Engineer: The target is a bacterial mRNA interferase, and its surface poses a chemical problem: how can a binder cover greasy side chains while satisfying the charged and polar groups beside them?

The target sequence is: MTRGEIWWVDLGIPFGSEPGFQRPVLIVQNNAFNHSNINTIIVVPLTTNLHLATAPGNSMLKKEDTNLSKDSIVNVSQIVTIDRERFIKKVTEIKNKHMKKVEEGMKLVLSLES

The starting minibinder, 85 residues long, is: LREEFRELYRQMREVYREAVEAYRRRGGEELLEALWELQDQLEEVQKILLRLLRQGDNQDEREFNASKRRLYSTMRRIRRIIAAQ

Here is the predicted structure of the unmutated complex.
């Protein structure tokens, strides 16, 4: 599991408005942590609700860039930490240009300096 | 409206558990795709419900009913996939 990879994961039954069920996620955790003994991975879920493309910080990934069946939105406001056991299967690794857009969105949502 | 959503959510939890079990036995990307749609559709139903509860009109009610129909359609599709193996 490496930063920039998209994986199918099982988030389980959601609590309230939290992301849930089985869905694709983007790994955004630093690789020094990914390749360590830590049991958790920080991810951002993908949604097919394309209306969320206009939400500040979100970015679109076309299906051609993800090898998923639909266009999707990287929904940065739902950044979450999950256990390694929740990971089902790797889908792809996205190109650096898409990862840079996601990074700018996370900086905005988390109020981090660019 | 709240009662309708609670029942819908209960049915979804059941469909989800069945689908996860079926996926563990047999796999299948079709199940993963359908479960992805299910969560996104639930979020849409919740958003419309909240709007309707605050100051909704006939347009919001029609949107709520349409969003519920899509969610039920996805749940039926998941059950058909499970039944087919």
């Amino acid at each position: 599991m490496t930063r920039g990879e998209i994986w199918w994961v099982d988030l389980g039954i959601p609590f309230g408005s939290e992301p849930g069920f089985q869905r694709p996620v983007l790994i955004v955790q630093n690789n020094a942590f990914n390749h360590s003994n830590i049991n958790t991975i920080i991810v951002v879920p993908l949604t097919t609700n394309l209306h969320l493309a206009t939400a500040p910080g979100n970015s679109m990934l076309k299906k051609e860039d993800t090898n998923l069946s639909k266009d999707s939105i990287v929904n940065v406001s739902q950044i979450v930490t999950i256990d390694r056991e929740r990971f089902i299967k790797k889908v792809t690794e996205i190109k650096n240009k898409h990862m840079k857009k996601v990074e700018e969105g996370m900086k905005l949502v988390l109020s981090l300096e660019s | 409206l709240r009662e309708e959503f609670r029942e819908l959510y209960r049915q979804m939890r059941e469909v989800y558990r069945e689908a996860v079990e079926a996926y563990r036995r047999r796999g299948g990307e079709e199940l993963l795709e359908a479960l992805w749609e299910l969560q996104d559709q639930l979020e849409e139903v919740q958003k419309i419900l909240l709007r309707l509860l605050r100051q909704g009109d006939n347009q919001d009610e029609r949107e709520f009913n349409a969003s519920k129909r899509r969610l039920y359609s996805t749940m039926r599709r998941i059950r058909r996939i499970i039944a087919a193996q």

Analyst: Every structure and binding change here is computed rather than measured. The starting design, our first reference, has no reliably predicted position on the target.

Engineer: If a mutant with R13N in the binder's first helix were built, would it beat the reference?

Analyst: Probably not; they are predicted to be even. Neither arginine nor the shorter, neutral asparagine gives a dependable pose, so there are no contacts to compare. Arg13 stays.

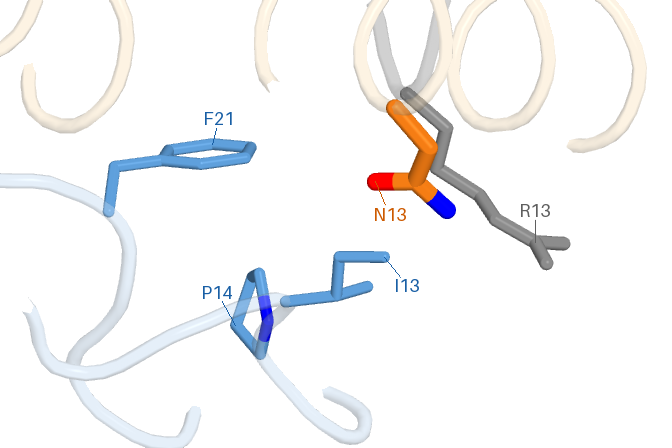
R13N with target Ile13, Pro14 and Phe21, showing the old side chain in gray, the new in orange and target residues in blue. Throughout, dashed lines are the polar contacts of just the one model drawn; some don't hold up in repeat predictions, and the text doesn't count them.

Engineer: Claim: M12V, in the same helix, makes a better binder. Agree or disagree?

Analyst: Disagree; predicted binding is about equal. Trading flexible methionine for branched valine leaves the binder's placement uncertain, and Met12 stays.

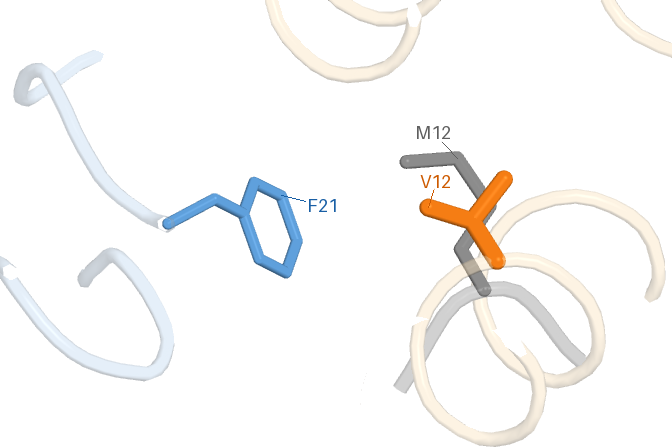
M12V with target Phe21.

Engineer: Does V20R, also in the first helix, strengthen the binder's hold?

Analyst: Yes, predicted binding strengthens. A credible pose appears, with binder Arg20 forming a salt bridge to target Asp10. That charge pair, which valine cannot make, plausibly helps orient the helix. This mutant becomes the reference.

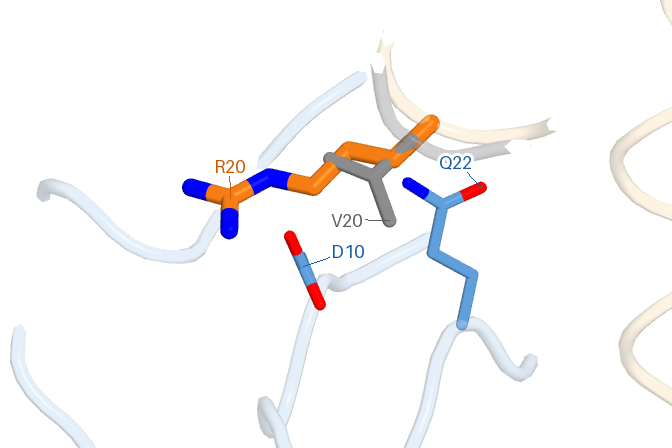
V20R with target Asp10 and Gln22.

Engineer: Does E33A, in the second helix, improve recognition of the target?

Analyst: No, predicted recognition worsens. Binder Glu33 rests against target Trp8 and Ser69 and hydrogen-bonds to the serine. With alanine the pose becomes uncertain again, perhaps because a methyl group covers too little of that patch. Glu33 stays.

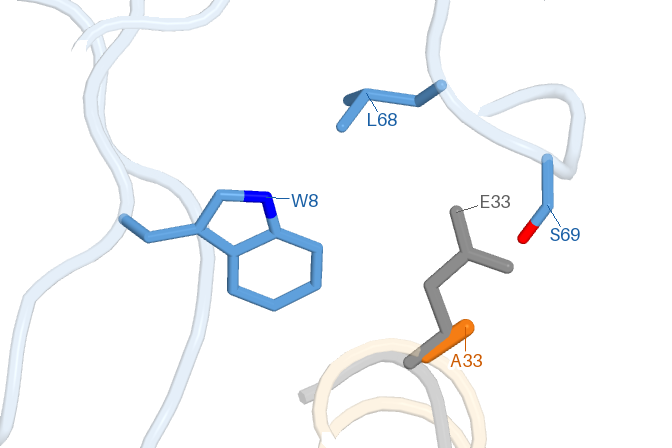
E33A with target Trp8, Leu68 and Ser69.

Engineer: My colleague thinks the mutant combining Y9F and Q46R binds more poorly than the reference. Is that true?

Analyst: No, it is predicted to bind more strongly. In the binder's first helix, Tyr9 hydrogen-bonds to the backbone of target Pro14, whereas Phe9 lies against the nonpolar Ile13 and Pro14. In the second, Gln46 only grazes target Ser17, while the longer Arg46 hydrogen-bonds to it and contacts target Gly16 too. Binder Asp40 loses its packing against target Thr48. Both replacements carry forward, though neither can be credited alone.

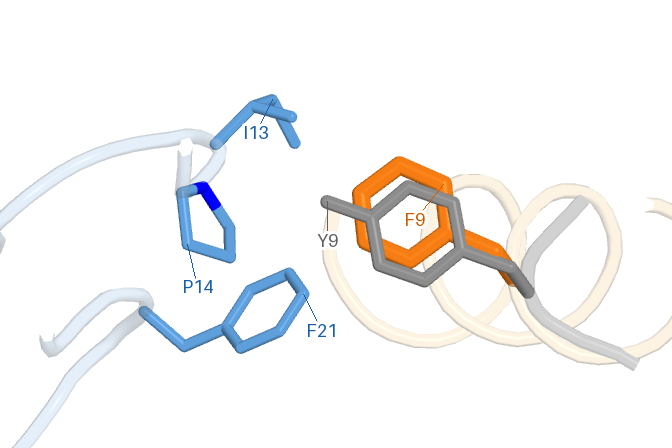
Y9F with target Ile13, Pro14 and Phe21.

Engineer: Would a mutant with L32V, in the second helix, beat this new reference?

Analyst: Probably not; it is predicted to fall far short. Binder Leu32 touches both Trp8 and Gln22 of the target, while valine reaches only Trp8. Spanning the two seems to need leucine's length, and Leu32 stays.

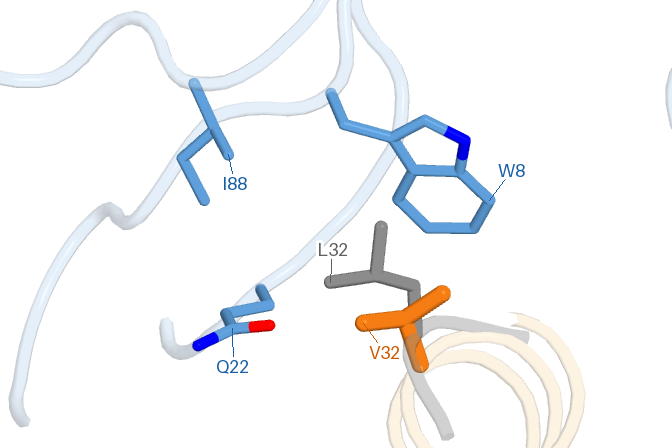
L32V with target Trp8, Gln22 and Ile88.

Engineer: Claim: D40N, further along that helix, makes a better binder. Do you agree?

Analyst: I disagree; modelled binding is worse. Asparagine keeps hydrogen bonds to target Thr47, Thr48 and Asn49, but loses aspartate's salt bridge to target Arg23 and its bond to the Thr48 backbone. Elsewhere, binder Glu43 gains a hydrogen bond to target Asn49, and binder Glu29 loses its bridge to target Lys89. The lost charge pairs may explain the decline. Asp40 stays.

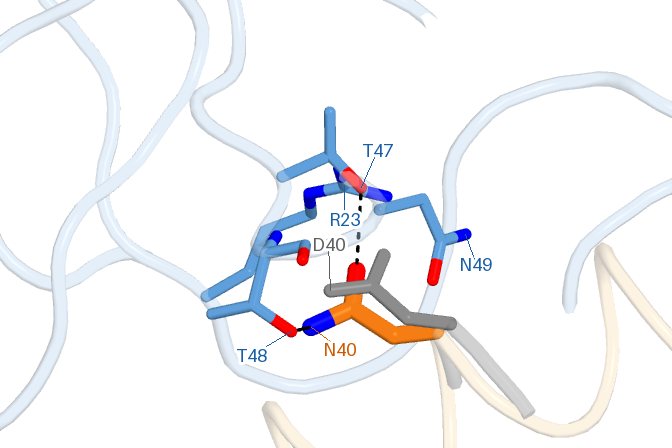
D40N with target Arg23, Thr47, Thr48 and Asn49.

Engineer: Does E29K, early in the second helix, tighten the binder's grip?

Analyst: No, predicted binding weakens. Reversing the charge removes the salt bridge to target Lys89 and may introduce repulsion. New hydrogen bonds, from binder Lys29 to the backbone of target Asn67 and from binder Gln39 to target Arg23, apparently do not compensate. Glu29 stays.

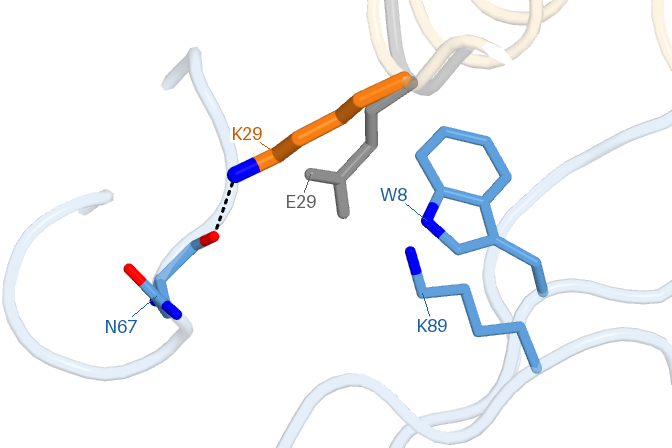
E29K with target Trp8, Asn67 and Lys89.

Engineer: Do Y16L and R46T together improve recognition?

Analyst: No, computed recognition is far worse. Binder Tyr16, in the first helix, hydrogen-bonds to target Asp10 and nestles against Gly12, Ile13 and Phe21, while binder Arg46 holds target Gly16 and Ser17. With both side chains smaller, no trustworthy pose remains. The blame cannot be divided, and neither replacement is kept.

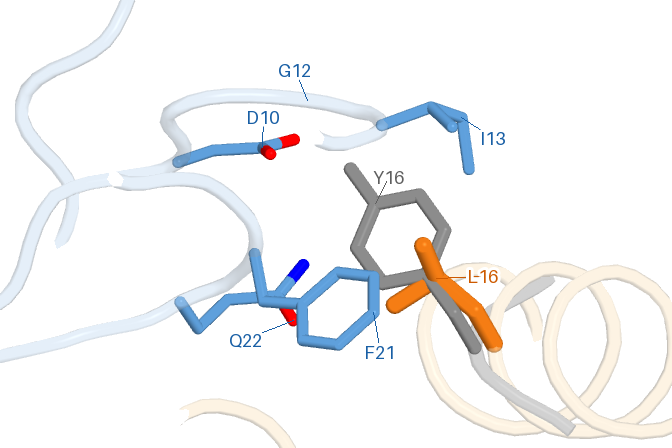
Y16L with target Asp10, Gly12, Ile13, Phe21 and Gln22.

Engineer: My colleague expects L35Q, in the second helix, to weaken binding. What is your view?

Analyst: The prediction is for stronger binding. Binder Leu35 simply leans on target Gln22; glutamine keeps that contact and adds a hydrogen bond, which plausibly suits this polar partner. Binder Asp40 regains its packing against target Thr48, although binder Trp36 loses contact with target Arg23 and Thr47. This mutant is now the reference.

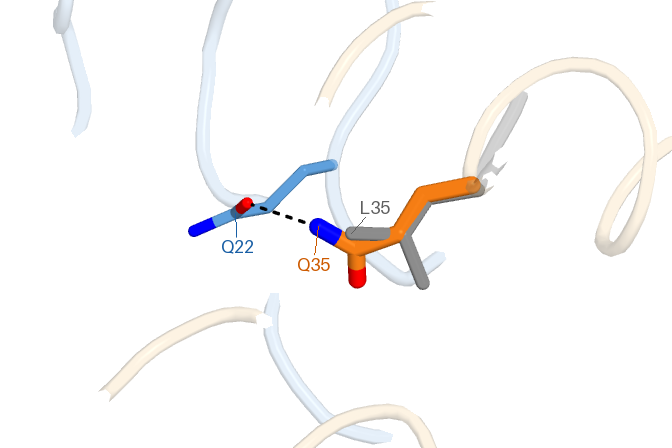
L35Q with target Gln22.

Engineer: If D40N were built on this reference, would it come out ahead?

Analyst: Probably not; the two are predicted to be even. The bridge to target Arg23 goes again, and binder Glu43 again bonds to target Asn49. This time the bond to the target's Thr48 backbone survives and binder Glu29 loses no bridge, which may explain the milder result. Asp40 stays.

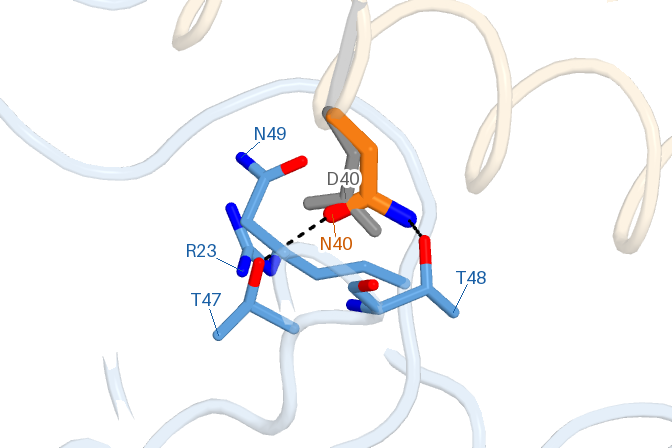
D40N with target Arg23, Thr47, Thr48 and Asn49.

Engineer: Claim: Y16F gives a better binder than the reference. Agree or disagree?

Analyst: Disagree; it is predicted to bind worse. The ring still meets target Gly12, Ile13 and Phe21, but without the hydroxyl it loses target Asp10, suggesting that this hydrogen bond matters. Binder Phe9 also slips off target Ile13, and binder Arg46 off target Gly16. Tyr16 stays.

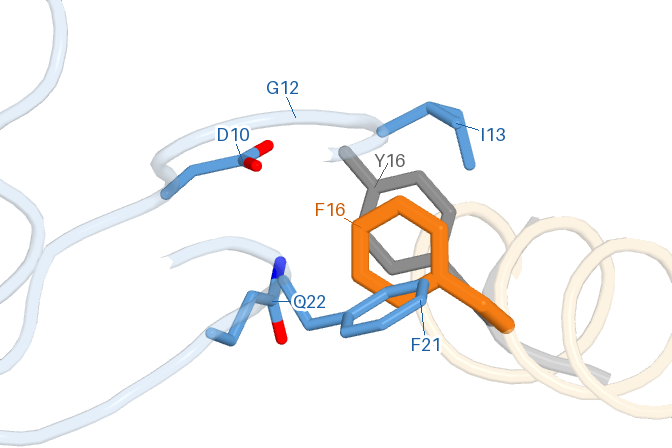
Y16F with target Asp10, Gly12, Ile13, Phe21 and Gln22.

Engineer: Does Y16R strengthen the hold on the target?

Analyst: No, predicted binding gets much weaker. Arginine forms a salt bridge with target Asp10 and still touches Gly12, Ile13 and Phe21. Binder Trp36 regains target Arg23 and Thr47, while binder Leu32 loses target Gln22. These contacts hardly explain so large a drop; perhaps a flexible, charged chain substitutes poorly for a flat ring. The replacement is dropped.

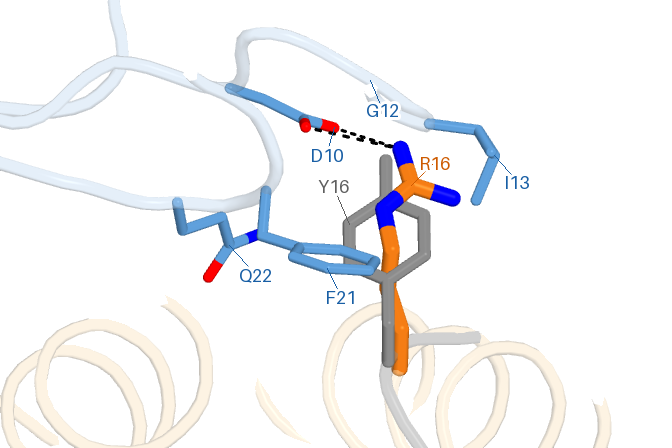
Y16R with target Asp10, Gly12, Ile13, Phe21 and Gln22.

Engineer: Does L32N confer better recognition?

Analyst: No, modelled recognition worsens sharply. Like valine, asparagine touches target Trp8 but misses Gln22, so leucine's shape and nonpolar bulk probably matter. Binder Glu29 also loses its bridge to target Lys89, though binder Trp36 picks up target Thr47. Leu32 stays.

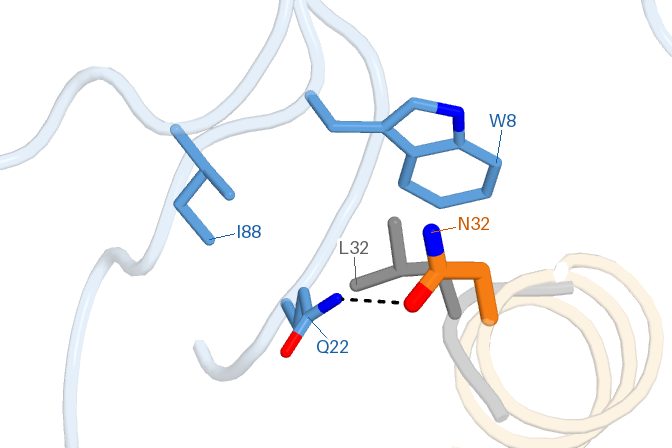
L32N with target Trp8, Gln22 and Ile88.

Engineer: Is it true, as my colleague thinks, that the R20M mutant binds more poorly?

Analyst: Yes, the prediction sides with your colleague. In this reference, binder Arg20 only rests against target Gln22, whereas methionine touches both Gln22 and Asp10, so direct contacts do not explain the loss. A positive charge near target Asp10 may still help. Arg20 stays.

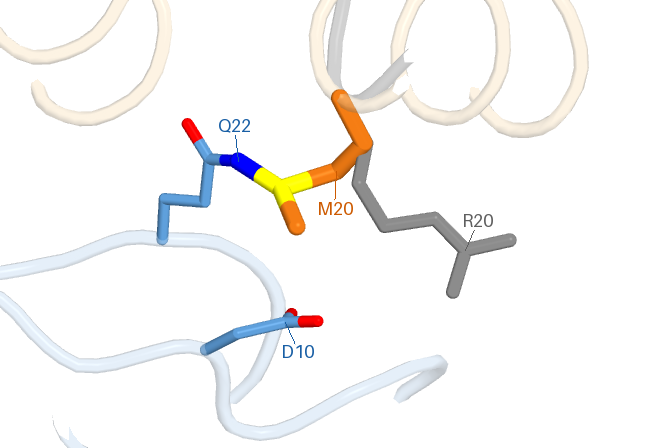
R20M with target Asp10 and Gln22.

Engineer: Would a mutant with Q39G, in the second helix, outdo the reference?

Analyst: Most likely, yes, according to the prediction. Binder Gln39 hydrogen-bonds to the backbone of target Gly20 and presses against Gly20 and Phe21. Glycine merely brushes them and target Arg23, but binder Leu38 and Leu42 now reach Phe21, and binder Trp36 meets Arg23. Removing the side chain may let the helix settle closer, outweighing glycine's usual cost to a helix. Binder Glu29 loses its bridge to target Lys89, and binder Asp40 its packing against target Thr48. The mutant becomes the reference.

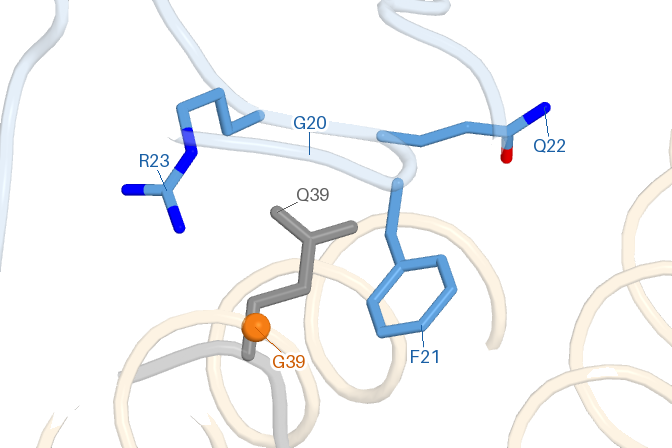
Q39G with target Gly20, Phe21, Gln22 and Arg23.

Engineer: Claim: E33V improves on that reference. Do you agree?

Analyst: I disagree; expected binding is about equal. Valine loses the hydrogen bond to target Ser69 but still covers Trp8, and binder Trp36 and Glu37 gain contact with target Lys70. Given alanine's result on an earlier reference, bulk against Trp8 may matter more than the hydrogen bond. Glu33 stays.

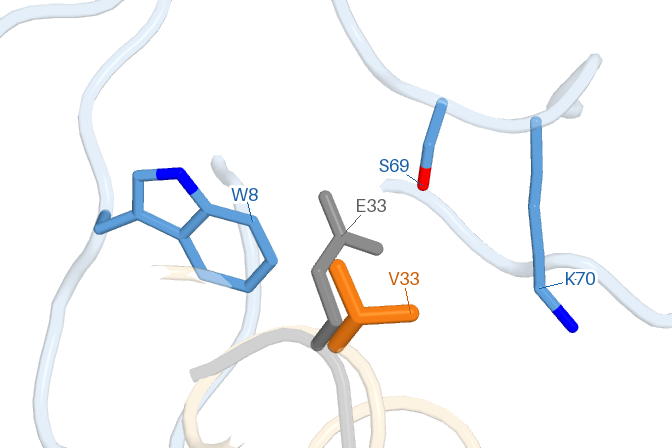
E33V with target Trp8, Ser69 and Lys70.

Engineer: Which design is best overall?

Analyst: The one carrying Y9F, V20R, L35Q, Q39G and Q46R, which has a confidently modelled interface and is predicted to bind far better than the start.

Its sequence is: LREEFRELFRQMREVYREAREAYRRRGGEELLEAQWELGDQLEEVRKILLRLLRQGDNQDEREFNASKRRLYSTMRRIRRIIAAQ

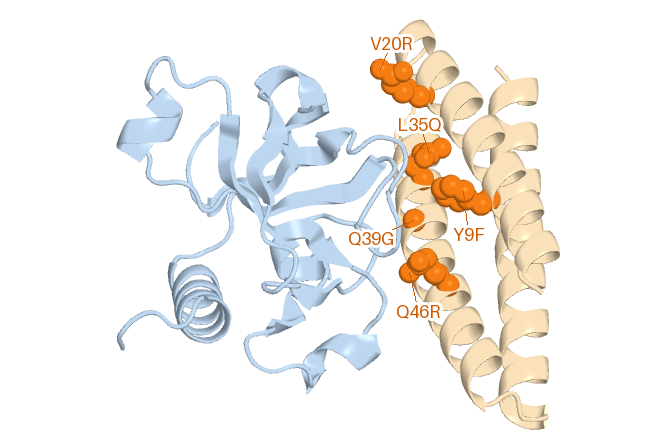
The whole final complex, with the target in pale blue, the binder in pale orange and side chains that differ from the start as orange spheres.

Engineer: What does this target want from a binder?

Analyst: On the binder's first helix, the predictions favor aromatic rings against the target loop around Ile13: Phe9, tested only alongside Arg46, and Tyr16, whose hydroxyl reaches target Asp10. Binder Arg20 offers that aspartate a positive charge.

On the second helix, they favor Leu32 spanning target Trp8 and Gln22, more bulk than alanine at position 33, a polar amide at 35, and glycine at 39, apparently making room for neighboring leucines to meet target Phe21. Binder Trp36, never replaced, sits among target Trp8, Arg23, Pro24, Leu46 and Leu68. Binder Asp40 pairs with target Arg23 and hydrogen-bonds along Thr47 to Asn49, while binder Arg46 reaches target Ser17.

The predictions disfavor shortening binder Leu32 or making it polar, stripping Tyr16 of its hydroxyl or ring, neutralizing Arg20, and reversing the charge of Glu29. Neutralizing Asp40 is at best even. Judge each replacement by its effect on the neighbors too, since a new salt bridge can accompany a predicted loss, and a deleted side chain a predicted gain.